Substitutions in a minibinder against a Polynucleobacter monooxygenase family protein

The target is an antibiotic biosynthesis monooxygenase family protein from Polynucleobacter.

Target sequence: MTYAVFFDVLPKDGFAETYFEMAAELKPLVEINAGFISVERFQNLSEPDWYLSFSQWVDEEALANWRCQKDHHQAQMCGRDLVLEDYRLRVGSSIHKSEITQTEDRSFIFSAVGNADNIQLIPDNHWTKIHKRPRFFKGVINPSRMIVLVDFELESTLQEMESIFSDSQIEVGVFGIRRDYGMFDRAQAPGVFA

Starting minibinder sequence: MSAKEYIKKLIEDSKVDKELLEKVESDPELYKAFMNFLILFYSAFPGYFEIKSEEKVDKFLENVLKELLKNKDKYIKKYAQ

In silico complex, binder last:
């Protein structure tokens, strides 16, 4: 079981470069944090001012340790005040597809990550069968990378998406959402950030 | 050099819009918030200023001045204490 963070951000006008430069400064710190797996950043294709930071962690404790690190906490204060117009942060635990009816989670994210060419080869009529609208993002550093996200609540929606990727070389994941908060909806934000 | 001394010199050497800077400097609580914010930001991101062109630093400082003037009460409450 791994944890993922889906951090959708809208930088303020004039602060997009600052956002990415702050992320670059933090990179050496996050890479030495025990239990960190990966981070990759993408641009939303239909809403190009929005960006996604997709990170993965071995467990919730690893993520909590990073969030409480002094330098990261100071960076989050500055980022929220100076740089961001809006954001939504979701934390999900990885689940096996057979567990979706057994988990207490009510909301899920399906992720598909891979080469843009492989994702773009999927016929449009496969996408129109999905009851939920997929969101497409291209890699900021590597534009040949793509992630597709589908928010869903029903097992039938997962079955639709699995039929699309059954023979693909695309990395897929399913995450049960444990936290979902933003700049203005604070109910599920960790208390240390209040 | 202290972080405060570094930030003072950075501002002094900058080519930011002087009207923006004067608006912040003329308000003692806002100026205190501006200095404390920059000191905190420098402490969190020391590399941000040390390797950037003068043009990028000037643009960043102008954007910070504009943000503080737009949201005075937020920054005074949080950073001028």
């Amino acid at each position: 079981m791994t944890y993922a963070v889906f951090f959708d951000v809208l930088p303020k006008d004039g602060f997009a470069e600052t956002y990415f430069e702050m992320a670059a400064e933090l990179k050496p710190l996050v890479e030495i944090n025990a239990g960190f797996i990966s981070v990759e950043r993408f641009q939303n294709l239909s809403e190009p001012d929005w960006y996604l930071s997709f990170s993965q962690w071995v467990d919730e404790e690893a993520l909590a340790n990073w969030r409480c690190q002094k330098d990261h906490h100071q960076a989050q204060m500055c980022g929220r005040d100076l740089v961001l117009e809006d954001y939504r942060l979701r934390v999900g635990s990885s689940i096996h597809k057979s567990e979706i009816t057994q988990t207490e989670d009510r909301s899920f994210i399906f992720s598909a990550v891979g080469n843009a060419d492989n994702i773009q080869l999927i016929p449009d009529n496969h996408w129109t069968k999905i009851h939920k609208r997929p969101r497409f993002f291209k890699g900021v550093i590597n534009p040949s990378r793509m992630i597709v996200l589908v928010d869903f609540e029903l097992e039938s929606t997962l079955q639709e998406m699995e039929s699309i990727f059954s023979d693909s070389q695309i990395e897929v994941g399913v995450f049960g959402i444990r936290r979902d908060y933003g700049m203005f909806d604070r109910a599920q934000a960790p208390g240390v950030f209040a | 050099m202290s972080a405060k001394e570094y930030i003072k010199k950075l501002i002094e050497d900058s080519k930011v819009d002087k009207e923006l800077l004067e608006k912040v400097e003329s308000d003692p609580e806002l100026y205190k918030a501006f200095m404390n914010f920059l000191i905190l930001f420098y402490s969190a991101f020391p590399g941000y200023f040390e390797i950037k062109s003068e043009e990028k630093v000037d643009k960043f400082l102008e954007n910070v001045l504009k943000e503080l003037l737009k949201n005075k009460d937020k920054y005074i409450k949080k950073y001028a204490q």

All structures and binding outcomes described here are computed, not measured.

1. The starting design is the first template. After Ala44→Ile/Gly47→Asn, predicted affinity for the target is about the same, and the template is retained. Binder Ile44, in helix 3, lies against target Gln74 as alanine does. In helix 4, binder Asn47 trades the glycine's backbone hydrogen bond to target Glu25 for packing against that residue. Neither larger side chain finds a new partner, which may explain the neutral result.

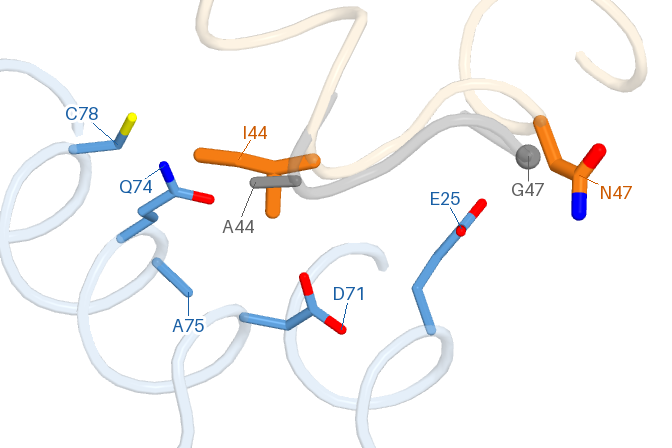
Ala44→Ile/Gly47→Asn with target Glu25, Asp71, Gln74, Ala75 and Cys78; old side chains are gray, new ones orange and target residues blue. The close-ups each come from a single predicted structure, whose polar contacts are dashed; a bond that most other predictions lack is treated as absent in the text.

2. The Phe45→Glu/Lys74→Ile mutant looks, in prediction, like a large step backward. In the template, loop residue Phe45 rests on target Met22, Glu25, Leu26 and Ala75, while binder Lys74 hydrogen-bonds to the backbone of target Asp81. The mutant cannot be placed reliably. A carboxylate in a largely nonpolar patch, beside target Glu25, is a plausible cause, although the two substitutions are not separated.

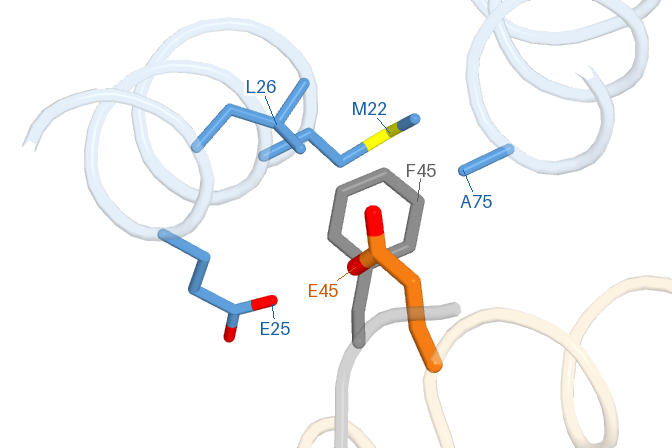
Phe45→Glu with target Met22, Glu25, Leu26 and Ala75.

3. Introduced into the template, Phe41→Asn/Phe45→His produces a large loss in predicted binding. Binder Phe41 ordinarily covers target Met22 and Cys78, sharing the methionine with binder Phe45. No dependable binding mode emerges for the mutant. Making both side chains more polar probably removes much of the hydrophobic burial around target Met22.

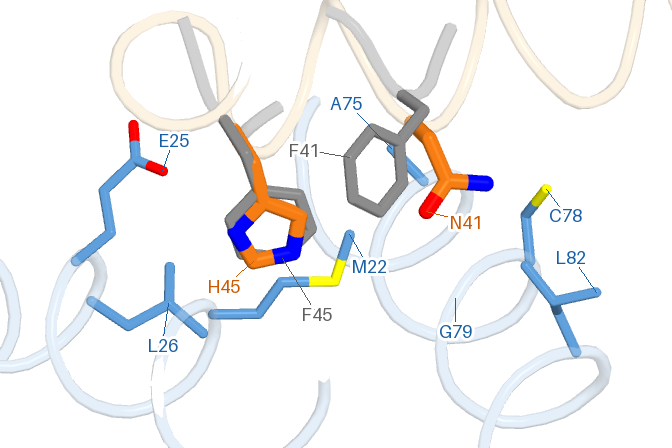
Phe41→Asn/Phe45→His with target Met22, Glu25, Leu26, Ala75, Cys78 and Leu82.

4. According to the structural model, Tyr75→Phe/Tyr79→His decreases binding to the target. In the template, both helix 6 tyrosines pack against target Asp81 and hydrogen-bond to it, Tyr75 to its backbone. Binder Phe75, lacking the hydroxyl, keeps only the packing, and His79 keeps only a hydrogen bond. Binder Lys78 also stops packing there, so a weaker hold on the aspartate may underlie the loss.

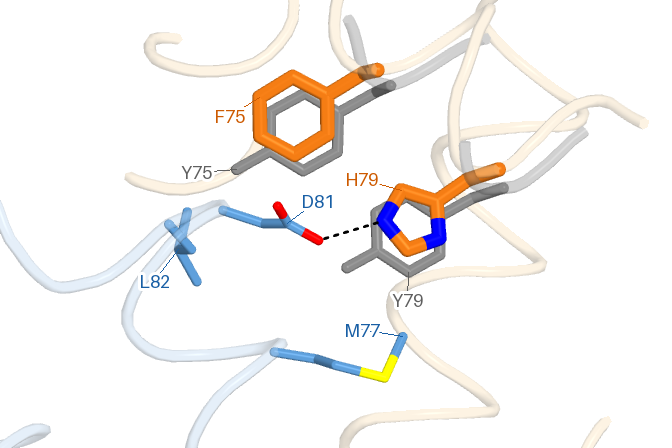
Tyr75→Phe/Tyr79→His with target Met77, Asp81 and Leu82.

5. The complex formed with the binder bearing Lys56→Ile/Phe60→Ser is predicted to be much looser than with the template. In the template's helix 5, Lys56 forms a salt bridge with target Glu17, and Phe60 sits against target Thr18 and Leu82. The mutant's position is uncertain. Isoleucine cannot pair with a charge and serine offers little nonpolar surface, so either substitution could contribute.

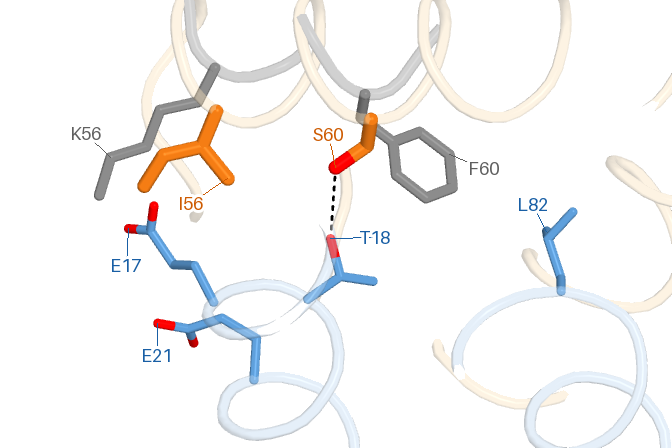
Lys56→Ile/Phe60→Ser with target Glu17, Thr18, Glu21 and Leu82.

6. In mutant Phe41→Ile/Tyr75→Val, predicted target binding is greatly diminished. The replaced rings contact target Met22 and Cys78 (binder Phe41) and target Asp81 (binder Tyr75), and the new complex is too poorly defined to assign contacts. Both replacements are hydrophobic but shorter and β-branched, suggesting that reach, shape or the tyrosine hydroxyl matters beyond nonpolar character alone.

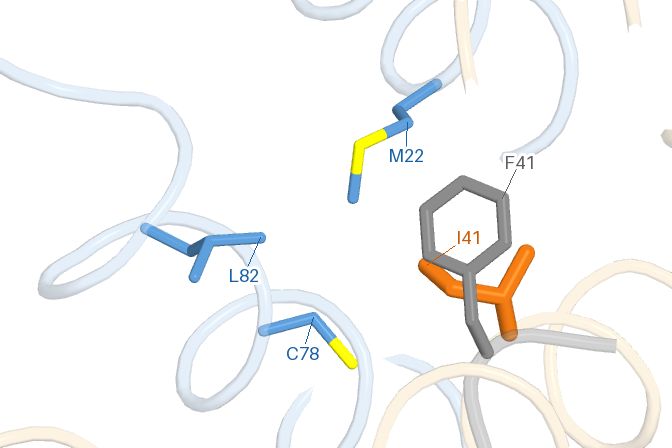
Phe41→Ile with target Met22, Cys78 and Leu82.

7. After Phe41→Leu/Lys56→Ile, computed affinity is lower. Binder Leu41 still touches target Cys78 but no longer reaches Met22, and binder Ile56 gives up the salt bridge to target Glu17 without finding another partner. New packing of binder Phe60 on target Met22 and of binder Tyr79 on target Cys78 apparently fails to compensate.

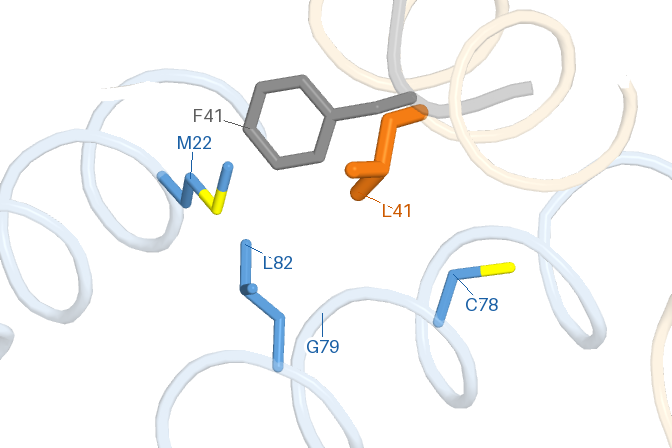
Phe41→Leu with target Met22, Cys78, Gly79 and Leu82.

8. The Leu40→Phe/Phe45→Asn mutant looks like a step backward in predicted binding. Template Leu40 contacts target Gln74 and Cys78, near the patch occupied by binder Phe45, but the mutant has no well-defined placement. Asparagine is probably too small and polar for that patch, although crowding by the new ring at binder position 40 cannot be excluded.

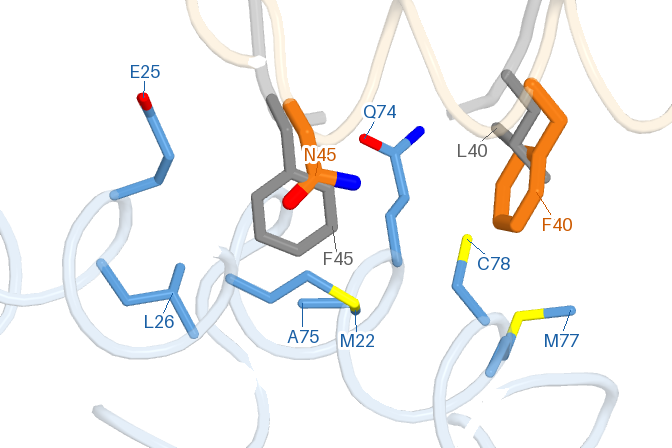
Leu40→Phe/Phe45→Asn with target Met22, Glu25, Leu26, Gln74, Ala75 and Cys78.

9. Introduced into the template, Lys59→Arg/Lys78→Ile produces a large gain in predicted binding, and this variant becomes the template. Binder Lys59 has no persistent partner, whereas Arg59 forms a salt bridge with target Glu17, perhaps through its longer reach. Binder Ile78 loses the lysine's salt bridge to target Asp81 but still packs there. Elsewhere, binder Phe60 and Val64 gain contact with target Phe15, while Phe60 leaves target Leu82 and the helix 6 tyrosines lose some contact with target Asp81. The gain cannot be assigned to either substitution alone.

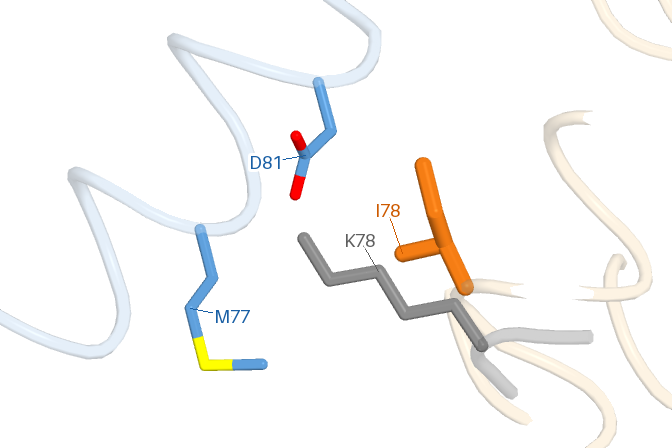
Lys78→Ile with target Met77 and Asp81.

10. According to the structural model, Gly47→Leu/Glu62→Tyr increases binding, and both substitutions are carried forward. Binder Leu47 keeps the backbone hydrogen bond to target Glu25 and adds packing against it, whereas Asn47 in round 1 exchanges one for the other. Having both may be the advantage. Binder position 62 makes no lasting target contact before or after, so contacts explain no contribution from it, though removing a negative charge could help near an acidic surface.

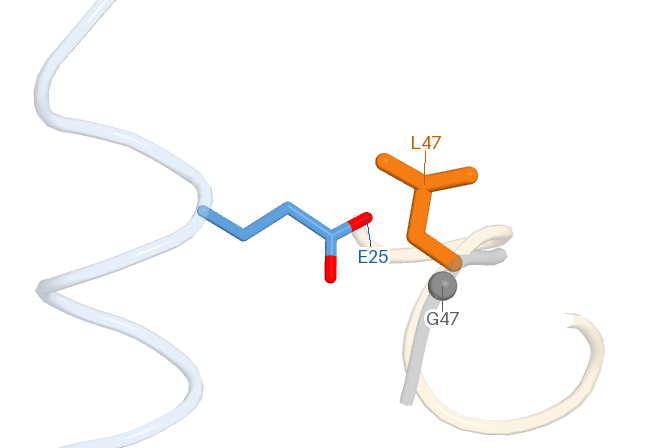
Gly47→Leu with target Glu25.

11. The complex with the binder bearing Phe41→Tyr/Phe45→Val is expected to be far looser than with the template. Binder Tyr41 preserves the phenylalanine's contacts, now target Thr18, Met22 and Cys78. Binder Val45 retains target Met22 and Glu25 but falls short of Leu26 and Ala75. Binder Leu47 also loses its backbone hydrogen bond, and Tyr48 parts from target Thr18. This points to an underfilled site at position 45, without ruling out a cost from the added hydroxyl at 41.

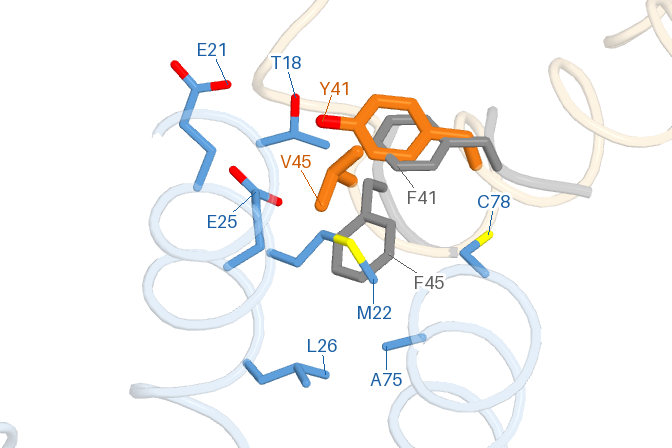
Phe41→Tyr/Phe45→Val with target Thr18, Met22, Glu25, Leu26, Ala75 and Cys78.

12. In mutant Leu47→Phe/Tyr79→Glu, modelled binding is sharply diminished. Binder Phe47 loses both the packing and the hydrogen bond with target Glu25, and neighboring Tyr48 loses its hydrogen bonds to target Thr18 and Glu25. Binder Tyr79 only grazes target Met77, Cys78, Asp81 and Leu82, and Glu79 holds no stable contact. The ring may be too bulky for position 47, and the carboxylate may be repelled by target Asp81.

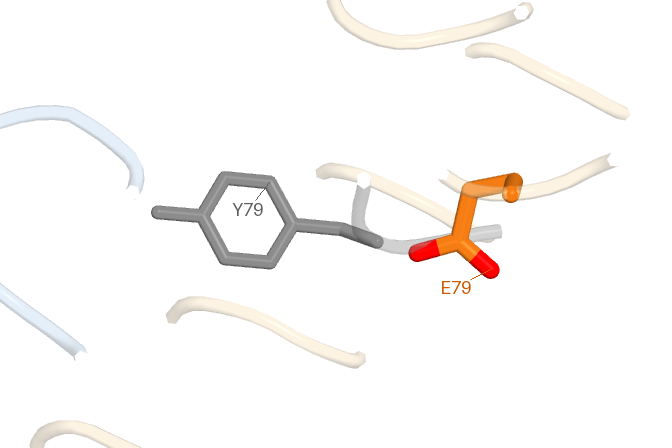
Tyr79→Glu, with the template superimposed on the new pose and no target residues drawn.

13. After Phe37→Leu/Val64→Leu, predicted affinity is lower. Binder Phe37 lies on target Cys78 and Leu82, whereas Leu37 merely brushes the latter. Binder Leu64 keeps the valine's contact with target Leu82 but loses Phe15, despite being larger. Binder Phe60 gains packing on target Leu82 as binder Tyr75 loses it. This nonpolar region appears sensitive to side-chain shape, even when the chemistry is conserved.

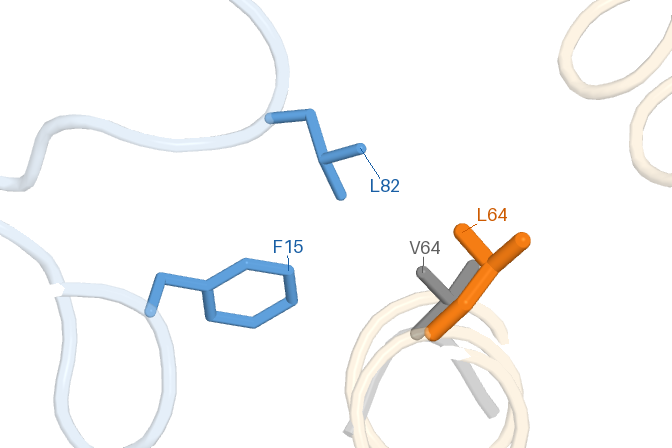
Val64→Leu with target Phe15 and Leu82.

14. The Phe41→Met/Tyr48→Met mutant looks like an improvement in predicted binding and becomes the template. Binder Met41 keeps target Met22 but lets go of Thr18 and Cys78. Binder Met48 retains packing on target Thr18 and Glu21 and the backbone hydrogen bond to Glu25, losing the tyrosine's hydrogen bond to Thr18. Binder Lys52 and Lys56 also lose interactions with target Glu21. These losses do not explain the gain; a less strained fit of the flexible methionines is one possibility.

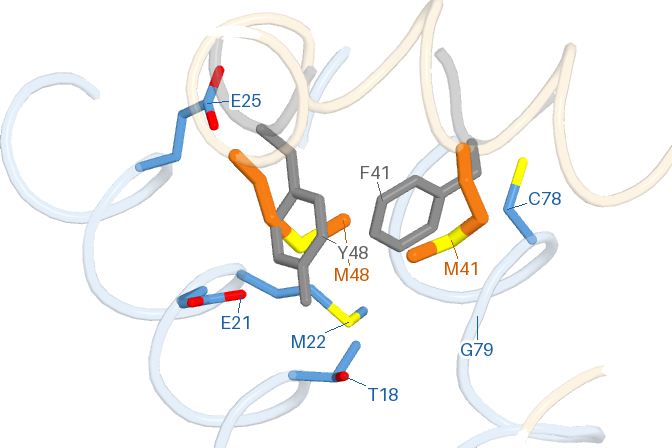
Phe41→Met/Tyr48→Met with target Thr18, Glu21, Met22, Glu25 and Cys78.

15. Introduced into the template, Lys56→Tyr/Ile78→Glu produces a loss in computed binding. Binder Tyr56 lies against target Glu17 and Glu21 but cannot replace the lysine's salt bridge to Glu17. Binder Glu78 puts a negative charge beside target Asp81, where isoleucine provides packing, and binder Met41 loses target Met22. Both substitutions make the binder more negative opposite acidic residues, which probably outweighs the renewed contact of binder Tyr79 with target Asp81.

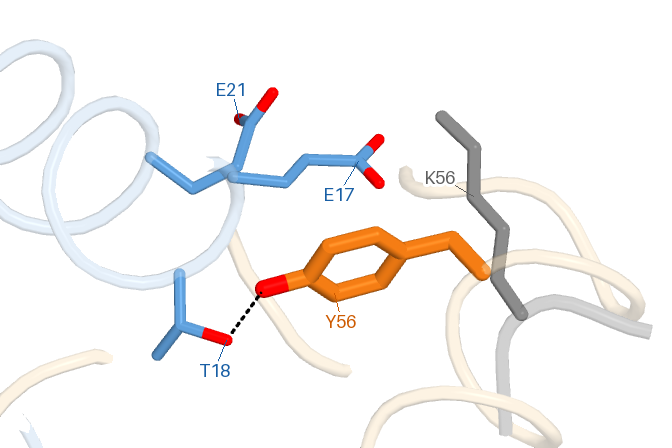
Lys56→Tyr with target Glu17, Thr18 and Glu21.

16. According to the structural model, Phe60→Thr/Lys74→Tyr greatly decreases binding. Binder Tyr74 removes a positive charge near target Lys12 and both packs against and hydrogen-bonds to target Asp81, which seems favorable. Binder Phe60 only skims target Phe15 and Thr18, and Thr60 has no consistent contact, so the direct changes explain little. However, binder Met41 shifts from target Met22 to Leu82, and binder Asn63 and Val64 stop packing on target Gly14 and Phe15, respectively. The ring at position 60 may therefore support the surrounding interface.

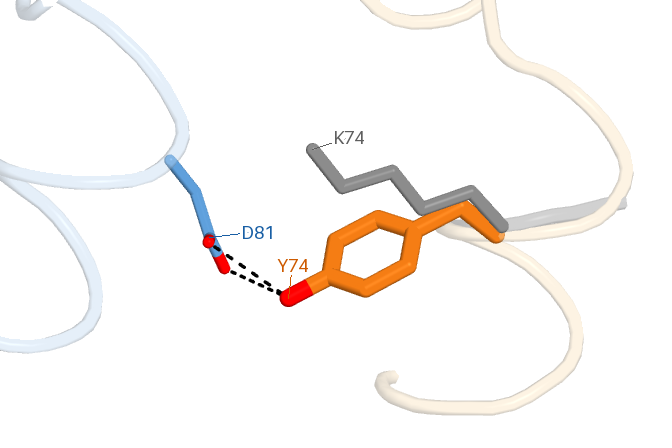
Lys74→Tyr with target Asp81, the template superimposed on the new pose.

The best design is that of round 14, which carries Phe41→Met/Gly47→Leu/Tyr48→Met/Lys59→Arg/Glu62→Tyr/Lys78→Ile. It is predicted to bind far better than the starting design, and its interface is modelled with confidence.

Final sequence: MSAKEYIKKLIEDSKVDKELLEKVESDPELYKAFMNFLILMYSAFPLMFEIKSEEKVDRFLYNVLKELLKNKDKYIKIYAQ

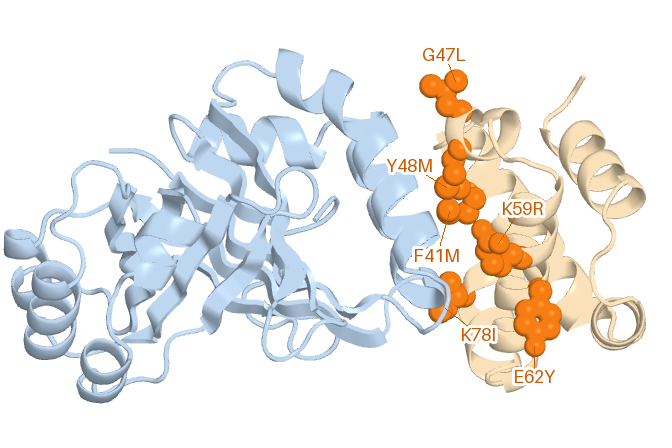
The final complex, with the target pale blue, the binder pale orange and side chains that differ from the start as orange spheres.

The predictions favor a binder with a nonpolar center and positive charges facing the target's glutamates, although paired substitutions leave each positional preference an inference. At binder position 45 they favor phenylalanine, which spans target Met22, Glu25, Leu26 and Ala75. Position 41 suits methionine or phenylalanine reaching target Met22, while binder Leu47 and Met48 combine packing with backbone hydrogen bonds to target Glu25. Around target Phe15 and Leu82, the favored binder residues are Phe37, Val64 and a supporting Phe60.

At the edges, the predictions favor binder Lys56 and Arg59 opposite target Glu17, and Tyr75, Ile78 and Tyr79 around target Asp81 and Leu82. Salt bridges from binder Lys52 to target Glu21 and from binder Glu67 to target Lys12 are present but untested. The changes predicted to be worth avoiding are smaller or polar residues at binder positions 45 and 60, phenylalanine at 47, loss of the charge at 56 or the hydroxyl at 75, and acidic side chains facing target Asp81.